Designing a nanobody against a high-potential iron-sulfur protein

The target is a high-potential iron-sulfur protein from Betaproteobacteria.

Target sequence: MNNSRRTFLITSIGVASTIALSSRQAFADAPKVAESDPTAQALGYKEDATKVDKAKYPKYAAGQDCGNCSFYQGKPTDAYAPCPMFAGKQVASKGWCSAYNKKG

Starting nanobody, numbered sequentially along its chain: QVQLVESGGGMVQPGGSLRLSCAASGFTFSDHWMHWVRRAPGKGPEWVSTIYDKGGRTYYADSVKGRFTISRDNAKNTLYLQMNSLKPEDTALYYCAKLDIYYGEEGGFEEYWGQGTQVTVSS

Backbone model:
Amino acid sequence: MNNSRRTFLITSIGVASTIALSSRQAFADAPKVAESDPTAQALGYKEDATKVDKAKYPKYAAGQDCGNCSFYQGKPTDAYAPCPMFAGKQVASKGWCSAYNKKG
Amino acid sequence: QVQLVESGGGMVQPGGSLRLSCAASGFTFSDHWMHWVRRAPGKGPEWVSTIYDKGGRTYYADSVKGRFTISRDNAKNTLYLQMNSLKPEDTALYYCAKLDIYYGEEGGFEEYWGQGTQVTVSS
Repeated sequence: MNNSRRTFLITSIGVASTIALSSRQAFADAPKVAESDPTAQALGYKEDATKVDKAKYPKYAAGQDCGNCSFYQGKPTDAYAPCPMFAGKQVASKGWCSAYNKKG
Repeated sequence: QVQLVESGGGMVQPGGSLRLSCAASGFTFSDHWMHWVRRAPGKGPEWVSTIYDKGGRTYYADSVKGRFTISRDNAKNTLYLQMNSLKPEDTALYYCAKLDIYYGEEGGFEEYWGQGTQVTVSS
């Protein structure tokens, strides 16, 4: 069905608008992932894990969310944090996607 | 079809350095983000680092930031991990990984891993 390449690379180019900065580090607050983003659609990302389509994503189980995912680049108390699977855009701590990998 | 072959592991003392390599074939390497993942004894897989397809952006797990550097040579289809200031907790089997995202109606996520290369850090 699919070609020998089964990916369509979406580079991180969507992190364009930062207020440059004084002494600040650019991208301290990267944009949030929209559920309509192509990568979000491909991975089944929801900002609220309880709204994941379990029929499409049987991997999902209660208790899984970005806040306990190995990719989550934030503290448990952060509402949002960057995720490398979304090119450094922020995911909701209570969200989920099919690339979920429990912190070890 | 996809092949990932890791090498460069070994035994080192704490504070030592190693450089891991991953030879990639069976796909257009320069079109894909690449990752390092490790598995310590008795633990599940832990993501270590990601590099974008053109090499400009990198991400690291907090446990390795400032000590590890991911890089790639797209002309040689090779991924690298430079590991400095190694600690006993870095002891693990290190895998080169290709994590594919499929678009379209089905959408999806697929993982390809190599055999891994053992890194052992002990005095």

Every structure and outcome here comes from computer prediction, and none has been measured in an experiment.

What does Y52F + Y59D do in the binder's CDR2? Predicted affinity rises, and this design becomes the template, the best so far and the base for further replacements. Y52 only grazed target A87, whereas F52 rests against it. Y59 lay against target A87 and G88 and hydrogen-bonded to the A87 backbone, but the shorter D59 just reaches G88. The binder shifts, and its R57 takes over bonding to that backbone. With both replacements made together, neither can be credited alone.

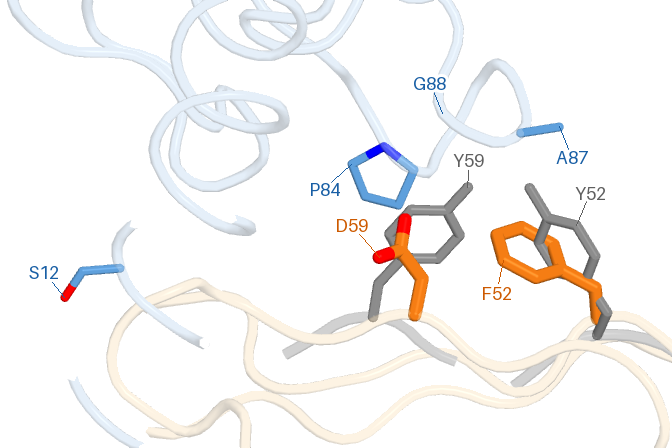
Y52F + Y59D near target P84, A87 and G88, with old side chains in gray, new ones in orange and target residues in blue. Dashes in these pictures mark polar contacts in a single prediction; the text goes by what most predictions agree on, which may be fewer bonds.

How does Y102I fare in CDR3? The modelled interface improves, and I102 joins the template. Tyrosine and isoleucine both only skim target A42, so local contacts do not explain the gain. The binder settles differently, however, and the backbone of its E106 gains a hydrogen bond to target K56, which may contribute.

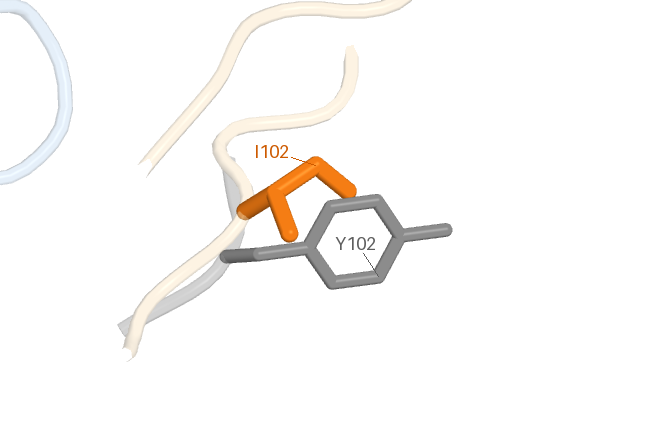
A close-up of Y102I on the binder.

What happens when F109L exchanges a CDR3 ring for a branched side chain? Predicted affinity is lower, so the template keeps F109. The ring lies against target L43, M85 and A99, and the smaller leucine loses M85. In the adjusted pose, binder K43 and P45 meet target G104 and N101 respectively, but this apparently does not compensate for covering less of the hydrophobic patch.

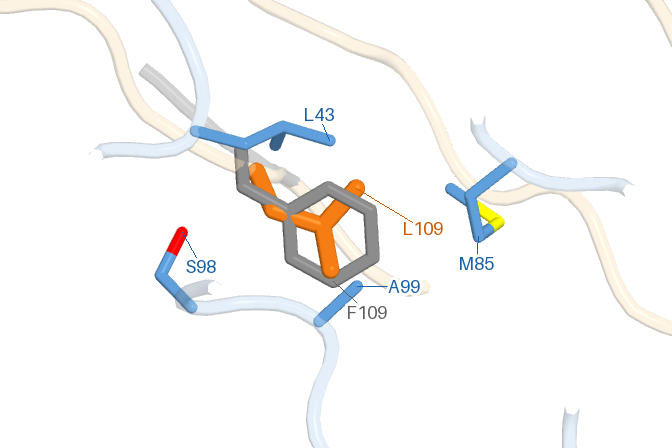
F109L beside target L43, M85 and A99, with the old binder overlaid on the new pose.

What if Y103G removes a CDR3 side chain altogether? This is predicted to weaken binding greatly, and the binder can no longer be placed reliably. In the template, Y103 lies along helical target residues P38, T39 and A42 and hydrogen-bonds to T39. Glycine supplies neither ring nor hydroxyl, and it may also loosen the loop.

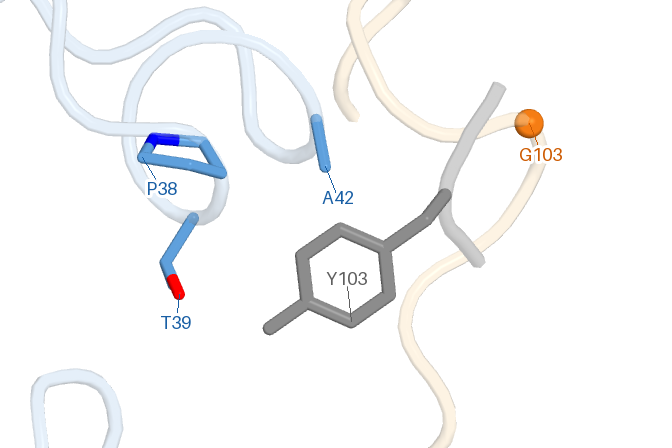
Y103G overlaid on the template's pose, near target P38, T39 and A42.

Does L99I, a swap between isomers in CDR3, make a difference? Predicted affinity falls sharply. Both side chains contact target F71 and M85, but the binder moves: its W33 gains target A87, while its F109 leaves target M85 and its E106 loses the bond to target K56. Isoleucine branches closer to the backbone, which may alter how the rest of the loop sits.

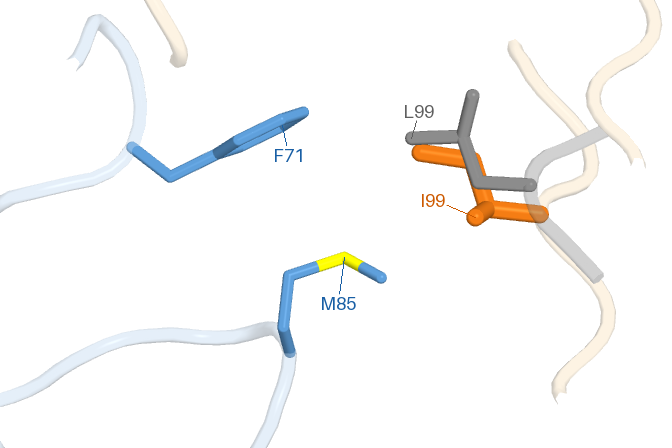
L99I beside target F71 and M85.

What comes of F52W + F109R, spanning CDR2 and CDR3? The modelled interface deteriorates severely, with no dependable pose. Tryptophan enlarges the ring that met target A87, and arginine brings a charge to the position facing target L43, M85 and A99. Charge on that hydrophobic patch is a plausible cause, though crowding at binder position 52 could also matter.

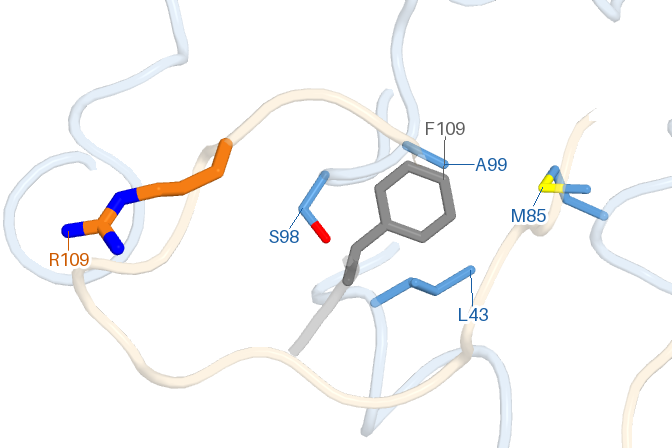
F109R overlaid on the template's pose, near target L43, M85 and A99.

How does the binder respond to R57W + G108L in the same two loops? The pair is expected to hurt badly, and the binding geometry becomes uncertain. In the template, R57 hydrogen-bonds to the backbone of target A87, and G108 bonds backbone to backbone with target A42. Tryptophan may be unable to reproduce the first bond, and a leucine side chain may obstruct the close approach needed for the second. Either could account for the result.

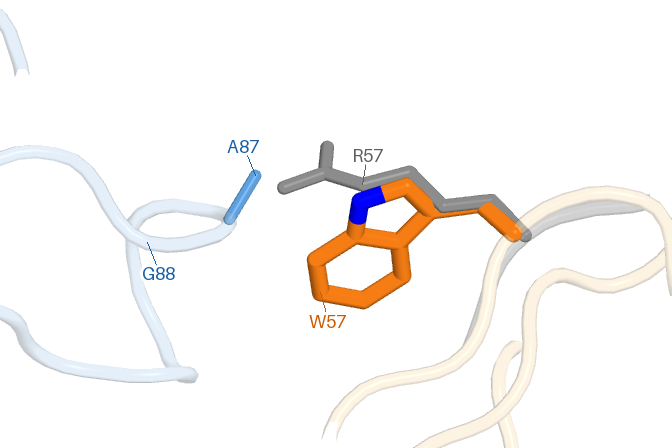
R57W overlaid on the template's pose, near target A87 and G88.

What is the effect of placing phenylalanines in CDR3 with Y103F + G107F? Predicted affinity is much lower, and no trustworthy pose emerges. F103 keeps the ring that met target P38, T39 and A42 but has no hydroxyl for hydrogen bonding to T39. F107 adds bulk where glycine only brushed target A42. A lost bond and a crowded loop are both plausible, and this design cannot separate them.

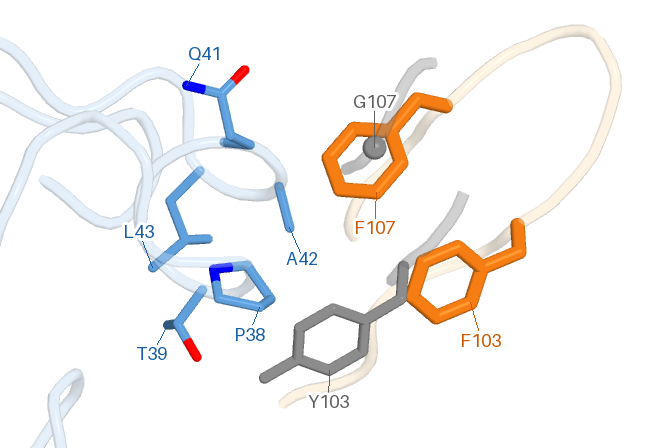
Y103F + G107F overlaid on the template's pose, near target P38, T39 and A42.

Where does R57S + D59Y in CDR2 lead? It is predicted to weaken binding substantially. S57 makes no lasting contact where arginine bonded to the backbone of target A87, while Y59 lies against target Q73, P84 and G88. As the pose changes, binder W33, W47 and T50 gain target A87, S70 and P84 respectively. However, W47 loses target Q73, and binder L99 loses target F71 and M85. The new contacts seem to be worth less than those given up.

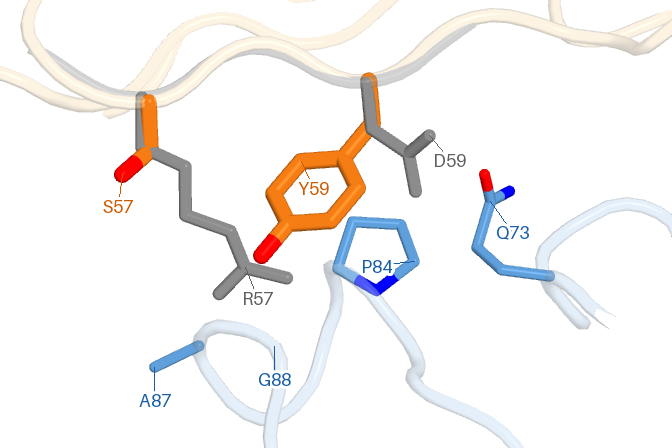
R57S + D59Y near target Q73, P84, A87 and G88, with the old binder overlaid on the new pose.

How does isoleucine serve in CDR3 with F109I? Predicted affinity falls. Of the ring's partners, target L43, M85 and A99, only A99 remains. The binder also moves, parting its I101 from target T39 and breaking the bond from its E106 to target K56. Like leucine, isoleucine seems too small to span this patch.

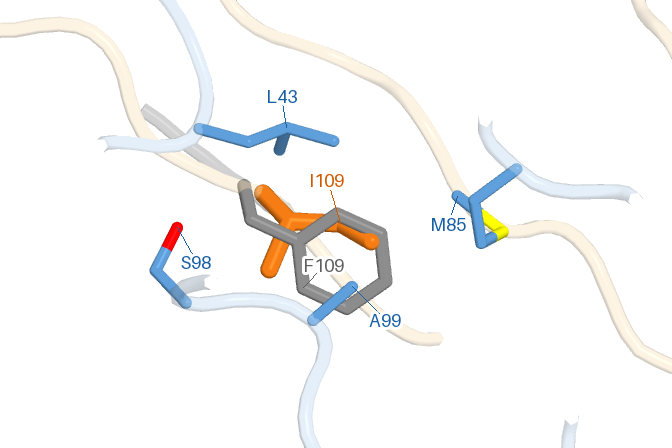
F109I beside target L43, M85 and A99.

What about F52D in CDR2 with a return to tyrosine in CDR3, giving F52D + I102Y? The modelled interface deteriorates greatly, leaving the binder's placement unresolved. I102 only skimmed target A42, and an earlier template held a defined pose with Y102. That points to D52 as the main problem, probably because it puts a charge where a ring rested on nonpolar target A87.

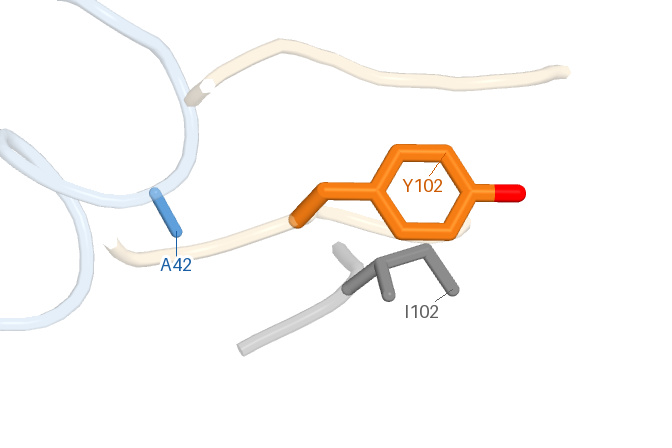
I102Y overlaid on the template's pose, near target A42.

What does W33L do in CDR1? Predicted affinity drops steeply, and the complex has no reliable arrangement. W33 makes only glancing contact with target P84, M85 and A87 in the template, too little to explain so large an effect. Its broad ring may instead support the neighboring binder loops.

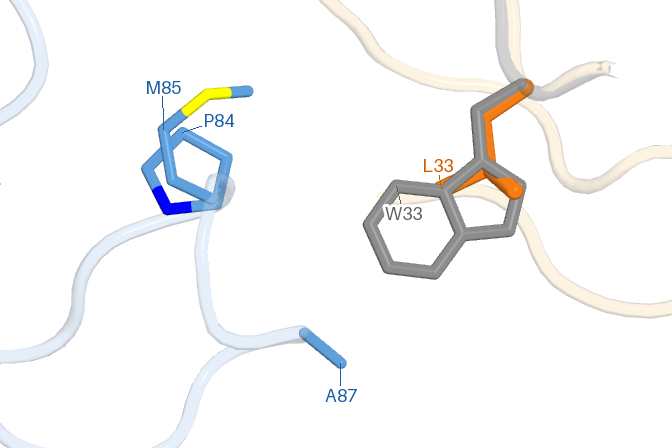
W33L overlaid on the template's pose, near target P84, M85 and A87.

And H35I, nearby in CDR1? This replacement is expected to hurt considerably. Histidine lightly touches target M85, and isoleucine lightly touches target F71. The larger changes lie elsewhere: binder W33 and F52 gain target P84 and G88 respectively, but binder W47 leaves P84, and the hydrogen bonds to target A87 and K56 disappear. H35 may therefore help set the binder's orientation.

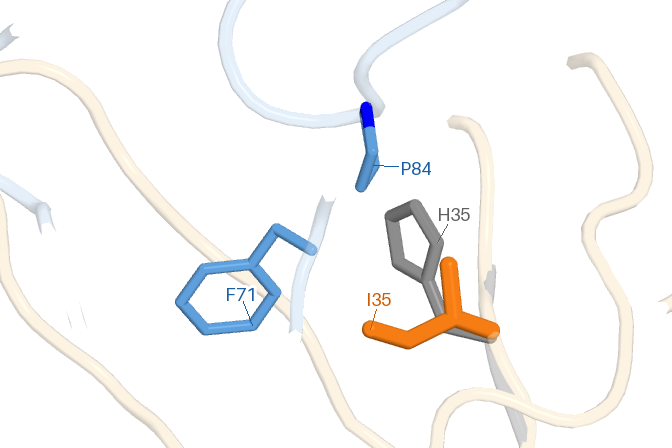
H35I near target F71 and P84, with the old binder overlaid on the new pose.

What follows when I101L moves a side-chain branch in CDR3? Predicted affinity is far lower, and no clear pose is found. I101 nestles against helical target residues T39 and L43. Leucine is equally large and similarly hydrophobic, so the preference probably concerns shape, either against the helix or within the loop.

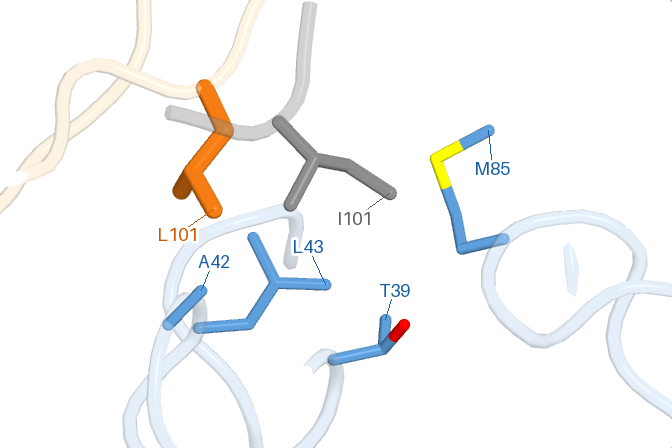
I101L overlaid on the template's pose, near target T39, A42, L43 and M85.

How does that replacement behave with a neighbor, in I101L + I102H? The pair is predicted to weaken binding markedly, and placement is again uncertain. Histidine adds polarity at a position that hardly reached target A42. Since I101L is already damaging alone, this shows only that H102 does not rescue it.

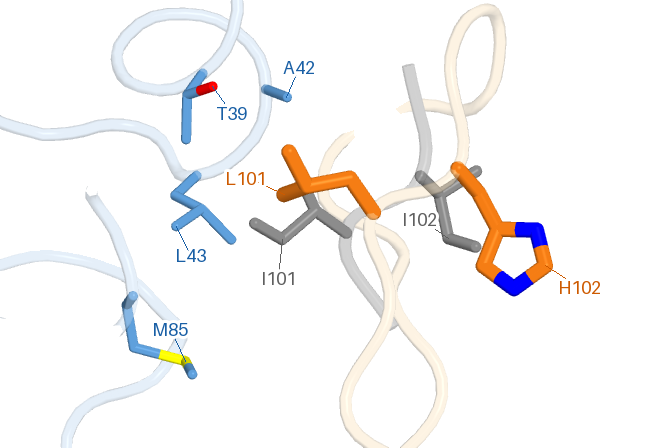
I101L + I102H overlaid on the template's pose, near target T39, A42, L43 and M85.

What does an added hydroxyl do in CDR3 with F109Y? The modelled interface deteriorates sharply. Tyrosine keeps target L43 and A99 but loses M85. Binder W33 gains target A87 in the altered pose, while binder E106 loses its bond to target K56. The hydroxyl may be hard to accommodate on this nonpolar surface. Leucine, isoleucine and tyrosine all give up target M85 here, suggesting that this contact matters.

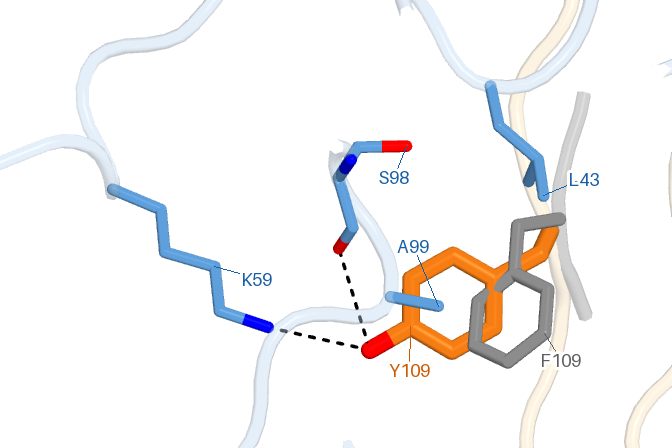
F109Y near target L43, K59 and A99, with the old binder overlaid on the new pose.

What does the same addition do in CDR2 with F52Y? Predicted affinity is higher, and the template takes back its original tyrosine. Both rings rest on target A87, and although the pose adjusts, no new hydrogen bond explains the gain. The result suggests that the earlier benefit of Y52F + Y59D came from Y59D, although that replacement is never tested alone.

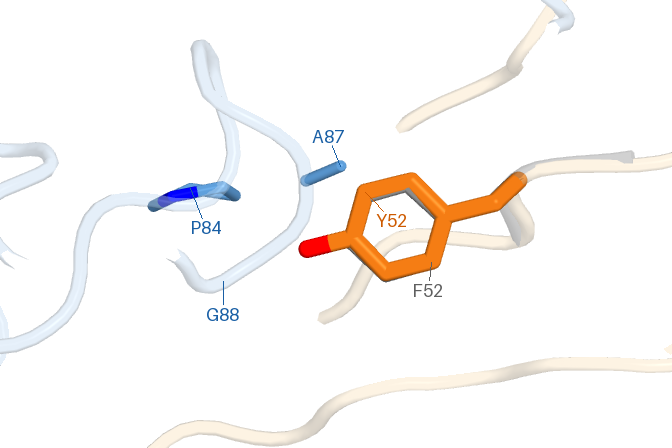
F52Y near target P84, A87 and G88, with the old binder overlaid on the new pose.

How does this template take D53Y + I101Y, in CDR2 and CDR3? Predicted affinity falls a long way, with no credible pose. D53 has no persistent contact with the target, while I101 fits against target T39 and L43. A bulky ring at binder position 101 may spoil that fit, consistent with the sensitivity to leucine there, but an effect of Y53 on CDR2 cannot be excluded.

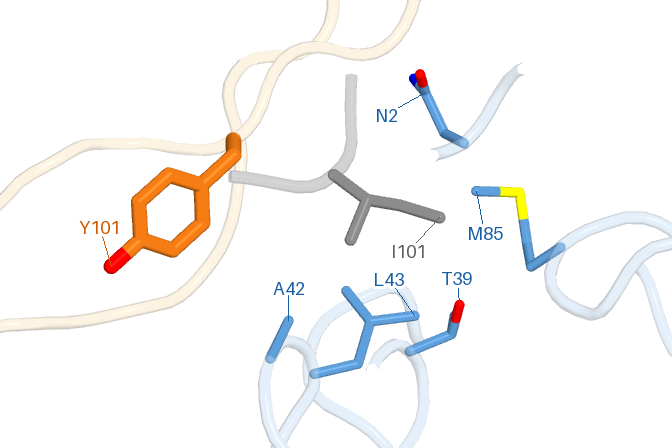
I101Y overlaid on the template's pose, near target T39, A42, L43 and M85.

The best design overall differs from the start by Y59D + Y102I, since position 52 has returned to tyrosine. Its predicted affinity is much higher than that of the starting nanobody, and its interface is modelled with moderate confidence.

Final sequence: QVQLVESGGGMVQPGGSLRLSCAASGFTFSDHWMHWVRRAPGKGPEWVSTIYDKGGRTDYADSVKGRFTISRDNAKNTLYLQMNSLKPEDTALYYCAKLDIIYGEEGGFEEYWGQGTQVTVSS

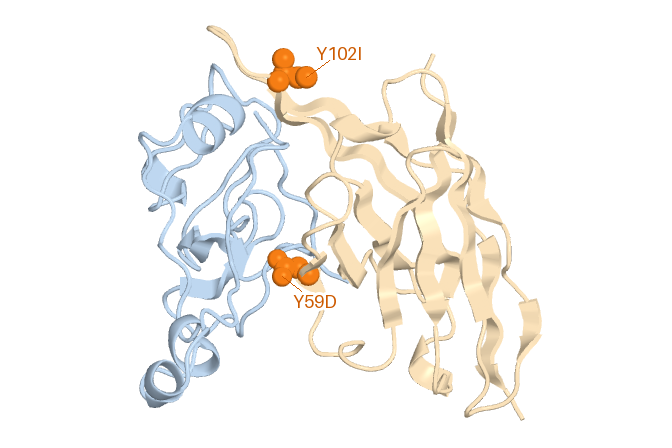
The whole final complex, with the target in pale blue, the binder in pale orange and the Y59D + Y102I side chains as orange spheres.

Against this target, the predictions favor a CDR3 with precisely shaped hydrophobic side chains: L99 on target F71 and M85, I101 on target T39 and L43, and F109 across target L43, M85 and A99. Binder Y103 adds a ring against the target helix and a hydrogen bond to T39, while the backbones of binder G108 and E106 bond to target A42 and K56 respectively. Isoleucine is preferred to tyrosine at binder position 102, despite making little contact.

Outside CDR3, the favored binder surrounds target A87 with W33, Y52 and a hydrogen bond from R57, and it carries aspartate at position 59. Its framework W47 covers target F71, Q73 and P84, though no replacement tests that residue. The predictions argue against swapping leucine and isoleucine at binder positions 99 and 101, shrinking F109 or making it more polar, stripping Y103 of its side chain, and putting aspartate at 52. Bulk at binder positions 107 and 108 is also suspect, on the evidence of paired replacements only. Binder W33 and H35 are best kept, since even residues that scarcely touch the target can matter greatly to predicted binding.